# Mutations at a nanobody interface with flavin reductase

Target, flavin reductase from Methylobacterium sp. BTF04: MVTPAELRKACAAFGTGVTVVTTREADRDYGMTVNAFLSLSLDPPLIGICIGLRARMLTRIQATGRFAVSVLSDDMADLAWHFAGRGSGATVPAFDDVAGLPIVRGAQAHFVTRLHATIPVGDHLLFVGAVETASRTADNRPLMFHNAAFGALIAPDAKEGAAPLRAVG

Starting nanobody: QVQLVESGGGLVQAGGSLRLSCAASGFTDPILVMYWYRQAPGKEREWVAAIVVISGITEYADSVKGRFTISRDNAKNTVYLQMNSLKPEDTAVYYCYVISRRGYWGQGTQVTVSA

Predicted complex (target, then binder):
């Protein structure tokens, strides 16, 4: 049986983007940094986020029935730490209002969702959001997370004779 | 109509025990997770324990681990919190919170632990 430490170490090799998940309850904005983001379905349009049973954001999403996801840019590592509860205290988040939810200003992309399903998965809940709006900027410099560290995407050089990767889906 | 009714609170001396109950009724969707939260005077409501209905997985706040046990009775749709070795710091209003289609809060039951 794999230990939690062995599993975390293996998972850390899988590079991800970084998001801030938000909701708004009684005119207060709540945010949490999440890298456990999934695109789930195109038709119907669904995304997923995985949140631990202990997270404060869990009860906020359940109360509002809505959440938004902001995909962070590579200059937003301090913001990512802030919403992970490890910030320096100097960060002042700036949000835009999109369809009644806070979206990180300058995010690479965002999704505004209505909660579609809640699925227990071990010690986490998978929140499935039905996407009501989605947008992407032309600026394509995502914040990356790998081996417990934030970084930036560096485009690899094309290999001679190699075809570009194609998305299938 | 969804109802969550907490009971079993009261006054107890430090070192004592109490058992809280939360009876859930009126749910048309499956209950997925049941929680206990607590709120001390002047403080924010904090998570205490959780039980995932189908799997039986439990989690506890560090401050109560080893002293509190969450359990449930499937036949009665009731969640319990057995609180042993109580401390004055455990004094709070204890709330049941249930996730089904949405999250639902109970009204709360007072627990007071005297020195």
């Amino acid at each position: 049986m794999v230990t939690p430490a062995e599993l975390r170490k293996a998972c850390a090799a899988f590079g991800t983007g970084v998001t801030v998940v938000t909701t708004r309850e009684a005119d207060r904005d709540y945010g949490m940094t999440v890298n456990a983001f999934l695109s789930l379905s195109l038709d119907p349009p669904l995304i997923g986020i995985c949140i631990g049973l202990r997270a404060r954001m869990l009860t906020r999403i359940q109360a509002t029935g809505r959440f938004a996801v902001s995909v962070l840019s590579d200059d937003m590592a301090d913001l990512a730490w802030h919403f992970a509860g490890r910030g320096s205290g100097a960060t002042v988040p700036a949000f835009d209002d999109v369809a009644g939810l806070p979206i990180v200003r300058g995010a690479q992309a965002h999704f505004v969702t209505r909660l579609h399903a809640t699925i227990p998965v071990g010690d986490h809940l998978l929140f499935v959001g039905a996407v009501e709006t989605a947008s992407r900027t032309a600026d394509n410099r995502p914040l990356m997370f790998h081996n417990a560290a934030f970084g930036a995407l560096i485009a690899p050089d094309a290999k001679e004779g190699a075809a570009p990767l194609r998305a299938v889906g | 109509q969804v109802q969550l009714v907490e009971s079993g609170g009261g006054l107890v001396q430090a070192g004592g025990s109490l058992r809280l109950s939360c009876a859930a009724s009126g749910f048309t969707d499956p209950i997925l997770v049941m929680y206990w939260y607590r709120q001390a005077p002047g403080k924010e409501r904090e998570w205490v324990a959780a039980i995932v209905v189908i799997s039986g997985i439990t989690e506890y706040a560090d401050s109560v681990k080893g002293r509190f046990t969450i359990s449930r009775d499937n036949a009665k749709n009731t969640v319990y919190l057995q609180m042993n070795s109580l401390k004055p710091e455990d004094t709070a209003v204890y709330y049941c919170y249930v996730i089904s289609r949405r999250g639902y809060w109970g009204q709360g039951t007072q627990v007071t632990v005297s020195a």

The site on the target combines helix residues Arg56, Leu58, Thr59 and Gln62, strand residues Thr118, Pro120 and Leu125, and loop residues Leu53, Arg54, Gly122 and Asp123. Numbering is sequential along each chain, with no antibody scheme. All structures and binding effects are computed, not measured.

Each mutant changes the nanobody and is compared with the working design, the best so far, which is replaced only where stated.

## Contacts of CDR1, CDR2 and CDR3

The first mutant combines Val33 to Ile with Arg101 to Ser. Val33 grazes target Leu53 and Leu125, and Arg101 grazes target Gln62. The modelled interaction gets weaker. Ile33 packs against Leu125 while Ser101 stays marginal, so the contacts do not explain the loss.

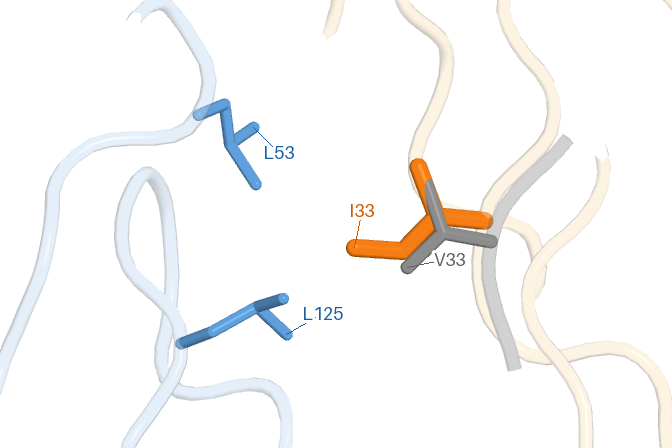
Val33 to Ile beside target Leu53 and Leu125, with the old side chain gray, the new one orange and target residues blue. The close-ups each come from a single predicted structure, whose polar contacts are dashed; a bond that most other predictions lack is treated as absent in the text.

Leu32 to Gly is paired with Tyr97 to Phe. Leu32 rests on target Thr118 and Pro120, and Tyr97 on target Thr59. The pair greatly weakens the modelled interaction. Gly32 hardly reaches Pro120, although Phe97 meets Leu58, Thr59 and Gln62, and other contacts form nearby. Losing the leucine side chain or the tyrosine hydroxyl may outweigh these gains.

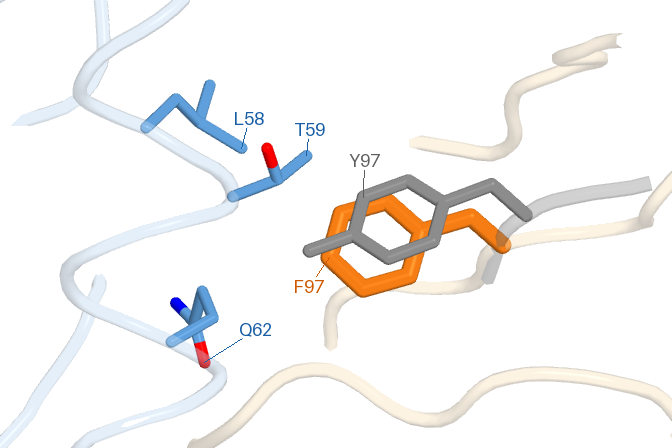
Tyr97 to Phe with target Leu58, Thr59 and Gln62.

Tyr35 to Val and Val52 to Met alter two partners of target Leu53: Tyr35 hydrogen-bonds to its backbone and touches target Leu58, while Val52 packs against it. The modelled interaction is essentially unchanged. Val35 has no stable contact, but Met52 spreads over target Leu53, Pro120, Asp123, His124 and Leu125, and nanobody Trp47 bonds to the Leu53 backbone. Gains and losses may cancel.

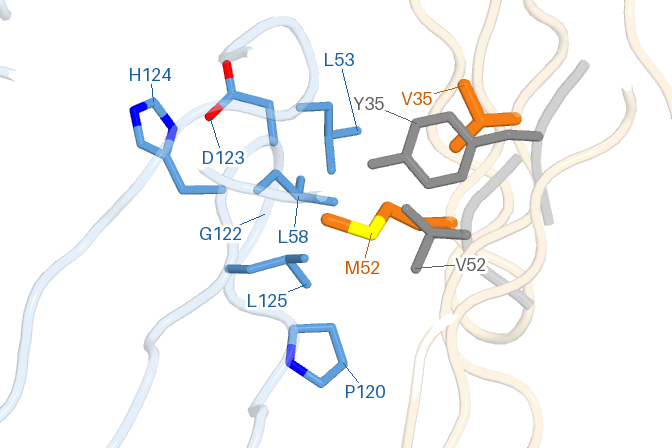
Val52 to Met and Tyr35 to Val with target Leu53, Leu58, Pro120 and residues 122 to 125.

Arg101 to Leu and Arg102 to Asn replace CDR3 residues that only skim the target, both at Gln62 and Arg102 also along residues 63 to 65. A weaker modelled interaction results. Both replacements merely brush Gln62. The removal of two positive charges may matter, but the contacts offer no clear cause.

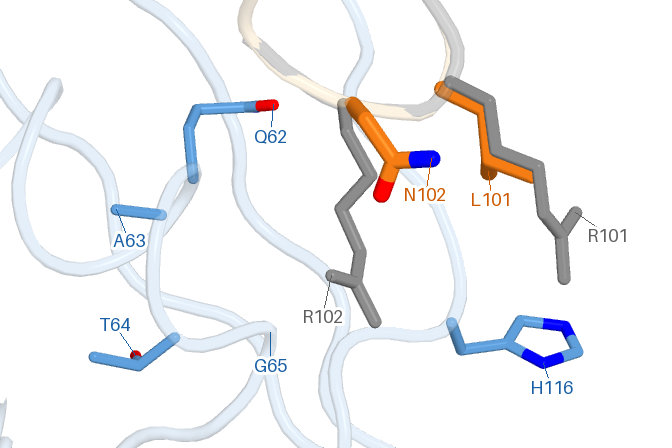
Arg102 to Asn and Arg101 to Leu near target residues 62 to 65 and His116.

## The target loops and helix

Ile57 to Phe changes a CDR2 residue that lies against target Gly122. The modelled interaction gets stronger, and this mutant becomes the working design. Phe57 packs on target Leu53 and Asp123, and nanobody Glu59 no longer sits near the like charge of Asp123. The ring probably covers the two loops better, and eased repulsion may help.

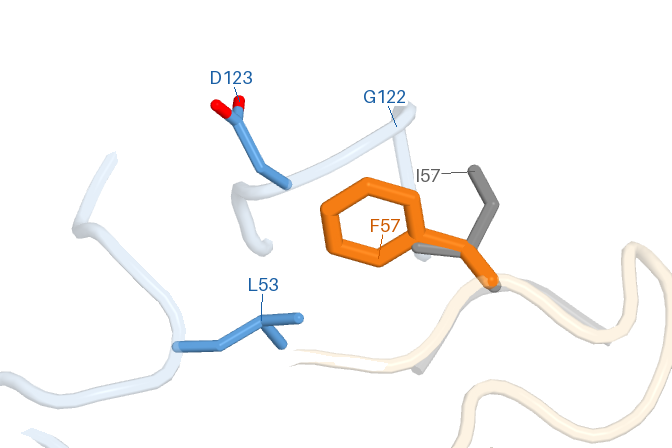
Ile57 to Phe with target Leu53, Gly122 and Asp123.

Gly103 to Glu adds an acidic side chain where the CDR3 backbone hydrogen-bonds to target Gln62. The modelled interaction becomes much weaker. Glu103 forms a salt bridge with target Arg60 but approaches target Glu25, and the nanobody shifts. Its Tyr35 and Arg102 lose hydrogen bonds, and its Tyr37 leaves target Thr59. The new bridge apparently cannot offset the repulsion and displacement.

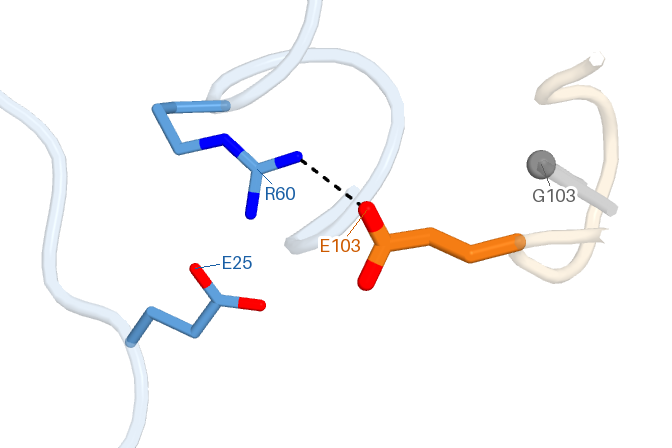
Gly103 to Glu near target Glu25 and Arg60, with the old nanobody laid onto the new pose.

Tyr35 to Met comes with Arg102 to Lys. At this stage Tyr35 packs on target Leu53 and bonds to its backbone, while Arg102 bonds to the backbone of target Gln62 and Ala63. Together they strengthen the modelled interaction, and both enter the working design. Met35 packs on target Leu53 and Leu58, whereas Lys102 only grazes Gln62. A flexible nonpolar chain plausibly suits the two leucines, though neither mutation is tested alone.

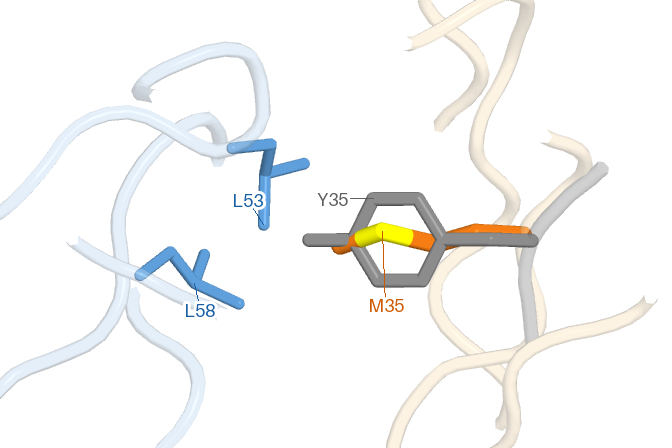
Tyr35 to Met with target Leu53 and Leu58.

## The leucine patch and Pro120

Met35 to Tyr is combined with Ser55 to Asp. Met35 contacts target Leu53 and Leu58, and Ser55 has no lasting partner. The modelled interaction weakens sharply, and no reliable binding pose emerges. Earlier designs accommodate Tyr35, so the added negative charge may contribute, but there are no dependable contacts to interpret.

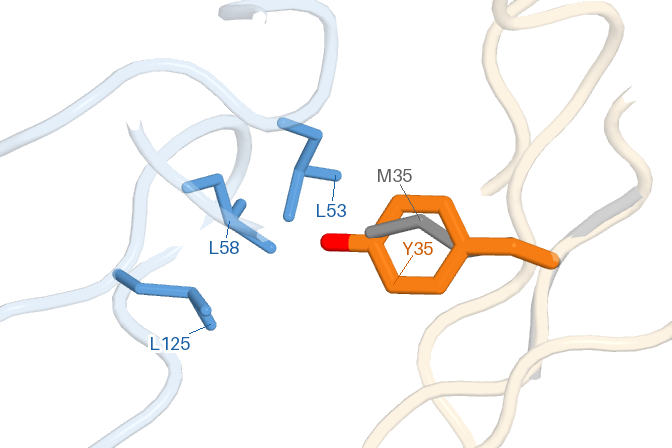
Met35 to Tyr near target Leu53, Leu58 and Leu125, with the mutant laid onto the earlier pose.

Another mutant joins Met35 to Tyr with Leu32 to Tyr, changing both the contact with target Leu53 and Leu58 and that with target Pro120. The modelled interaction is far weaker, again without a trustworthy pose. Two bulky rings could crowd this surface, although that remains conjecture.

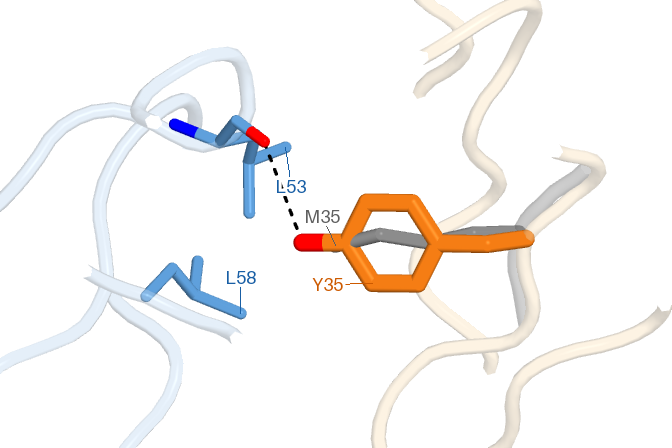
Met35 to Tyr with target Leu53 and Leu58.

Phe57 to Trp accompanies Tyr97 to Leu. Phe57 covers target Leu53, Gly122 and Asp123, and Tyr97 rests on target Thr59. This combination makes the modelled interaction much weaker. Trp57 keeps Leu53 and Asp123 but not Gly122, and Leu97 scarcely reaches Thr59. Poorer packing at either position could be responsible.

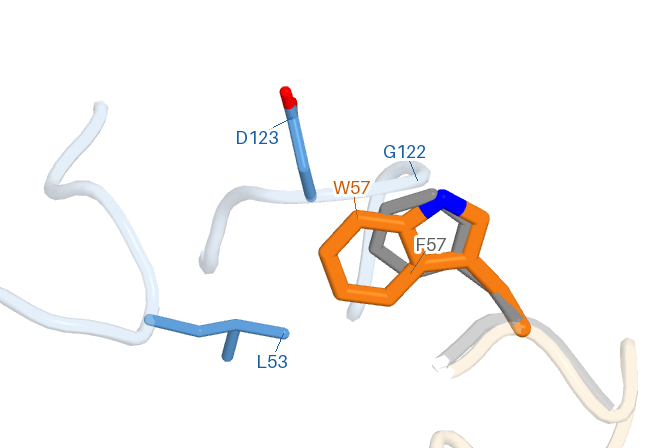
Phe57 to Trp with target Leu53, Gly122 and Asp123.

## The Gln62 edge and surrounding contacts

Ile54 to Ser and Gly103 to Ser are introduced together. Ile54 has no consistent target contact, while the Gly103 backbone bonds to target Gln62. The modelled interaction gets stronger, and the working design takes both serines. Ser54 remains free of the target, and Ser103 packs against Gln62. A small neutral side chain may fit this edge, though replacing an unused hydrophobic residue at 54 could also help.

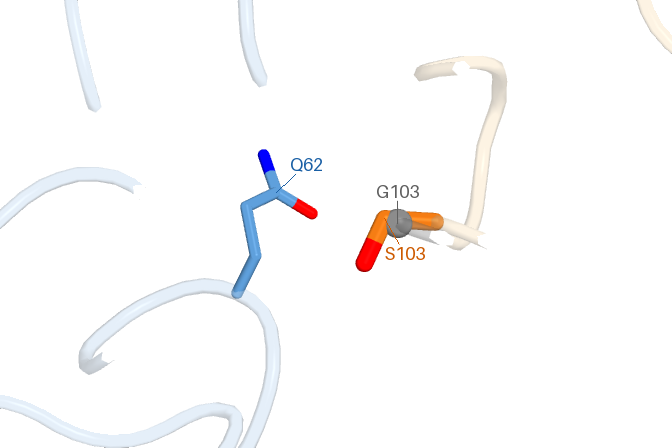
Gly103 to Ser with target Gln62.

Leu32 to Pro and Tyr97 to Leu change the partners of target Pro120 and Thr59, respectively. The modelled interaction weakens greatly. Pro32 retains its contact, but Leu97 again falls largely short of Thr59. This repeated loss points toward position 97, although proline may also constrain CDR1.

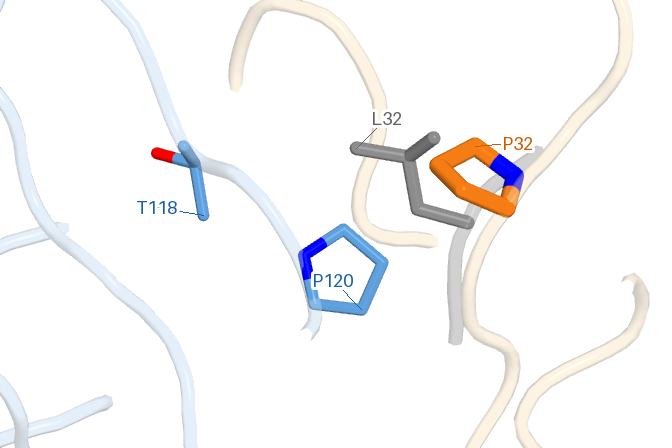
Leu32 to Pro with target Thr118 and Pro120.

Ala50 to Glu with Glu59 to Gly relocates an acidic group within CDR2. Ala50 lightly touches target Leu53, and Glu59 forms a salt bridge with target Arg54. The result is a far weaker modelled interaction. Glu50 only skims target Leu53, Arg54 and Asp123, and Gly59 loses contact. The pose moves, and nanobody Met35, Tyr37 and Phe57 each lose a packing partner. The relocated charge seems unable to replace the bridge.

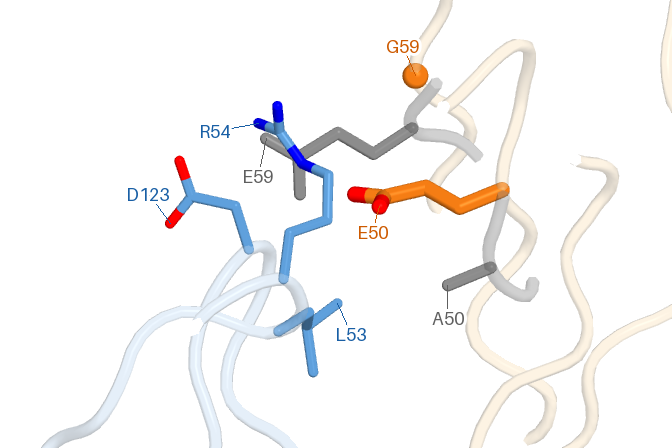
Ala50 to Glu and Glu59 to Gly with target Leu53, Arg54 and Asp123.

Ile99 to Gln alters a residue in loose contact with target Leu58, Gln62, Thr118 and Leu125. On its own, it leaves the modelled interaction much weaker. Gln99 packs on Gln62 and hydrogen-bonds to it. That bond probably fails to repay placing an amide in partly nonpolar surroundings.

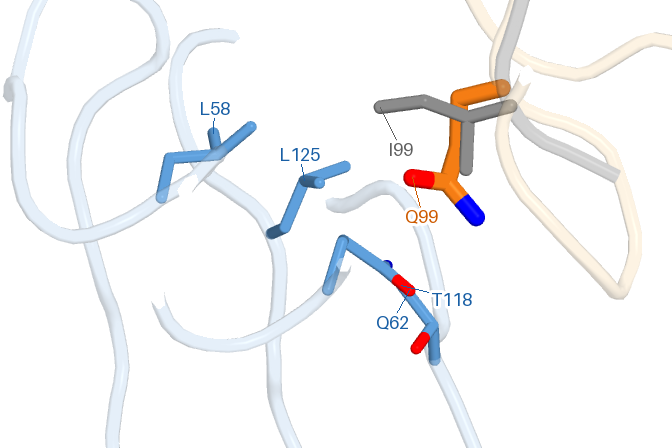
Ile99 to Gln with target Leu58, Gln62, Thr118 and Leu125.

Val33 to Met is coupled with Tyr97 to Asn. Val33 brushes target Pro120 and Leu125, while Tyr97 packs on target Thr59. The modelled interaction loses much of its strength. Met33 engages target Leu53, Pro120 and Leu125, Asn97 bonds to target Gln62, and new salt bridges form elsewhere. However, nanobody Met35 and Phe57 lose their leucine contacts, suggesting that the new interactions displace more valuable packing.

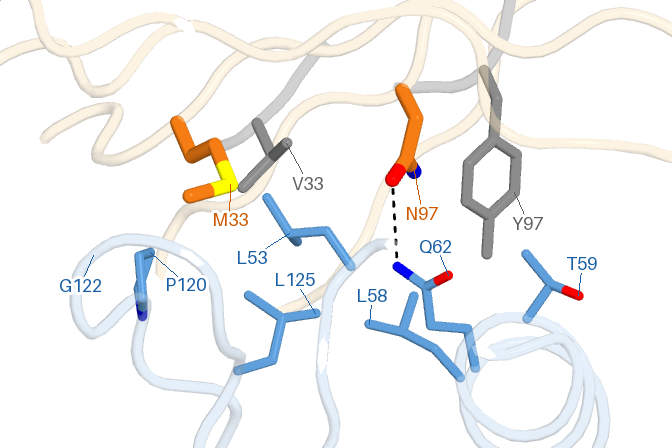
Val33 to Met and Tyr97 to Asn with target Leu53, Leu58, Thr59, Gln62, Pro120, Gly122 and Leu125.

Met35 to Ile and Ser103 to Val place branched side chains at the contacts with target Leu53 and Leu58 and with target Gln62. The modelled interaction gets far weaker. Val103 packs on target Gln62 and Ala63, but Ile35 only grazes target Thr59, which nanobody Tyr37 and Trp105 no longer pack against. Either branched residue may disturb the fit along the helix.

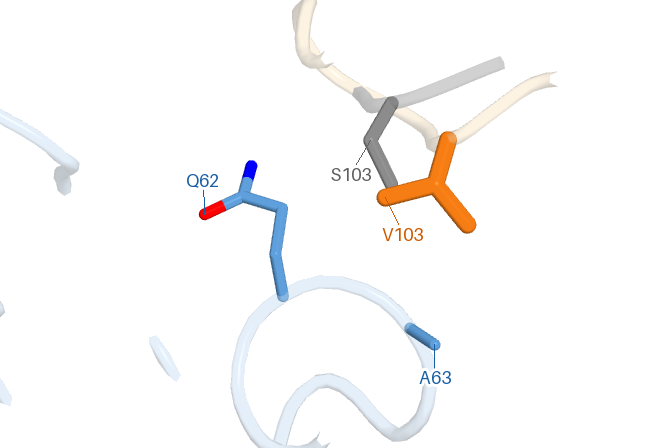
Ser103 to Val with target Gln62 and Ala63.

## The interface as a whole

The best design carries Tyr35 to Met, Ile54 to Ser, Ile57 to Phe, Arg102 to Lys and Gly103 to Ser. Its modelled interaction is far stronger than that of the starting nanobody, and its interface is predicted with confidence.

Final nanobody: QVQLVESGGGLVQAGGSLRLSCAASGFTDPILVMMWYRQAPGKEREWVAAIVVSSGFTEYADSVKGRFTISRDNAKNTVYLQMNSLKPEDTAVYYCYVISRKSYWGQGTQVTVSA

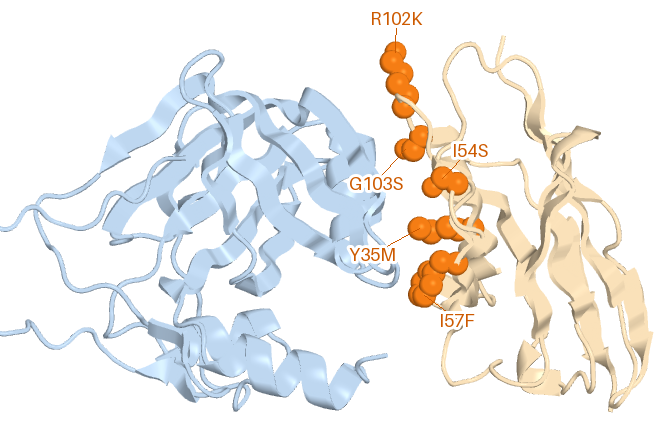
The final complex, with the target pale blue, the nanobody pale orange and the changed side chains as orange spheres.

The predictions favor nonpolar coverage of target Leu53, Leu58 and Pro120. Nanobody Phe57, the only gain shown by a single mutation, spans Leu53 and the Gly122–Asp123 loop. Flexible Met35 reaches both leucines, while Leu32 and Val52 meet Pro120. The aromatic nanobody residues Tyr37, Tyr97 and Trp105 surround target Thr59. Every mutant replacing Leu32 or Tyr97 fares much worse, though each carries a second mutation.

On the polar side, the favored design pairs nanobody Glu44 with target Arg56 and nanobody Glu59 with target Arg54, which also contacts nanobody Trp47 and the Tyr60 backbone. Target Gln62 appears to suit a small neutral residue at nanobody position 103. The predictions argue against glutamate there, against glutamine in place of Ile99, and against new hydrogen bonds or salt bridges that cost packing on the target's leucines and Thr59.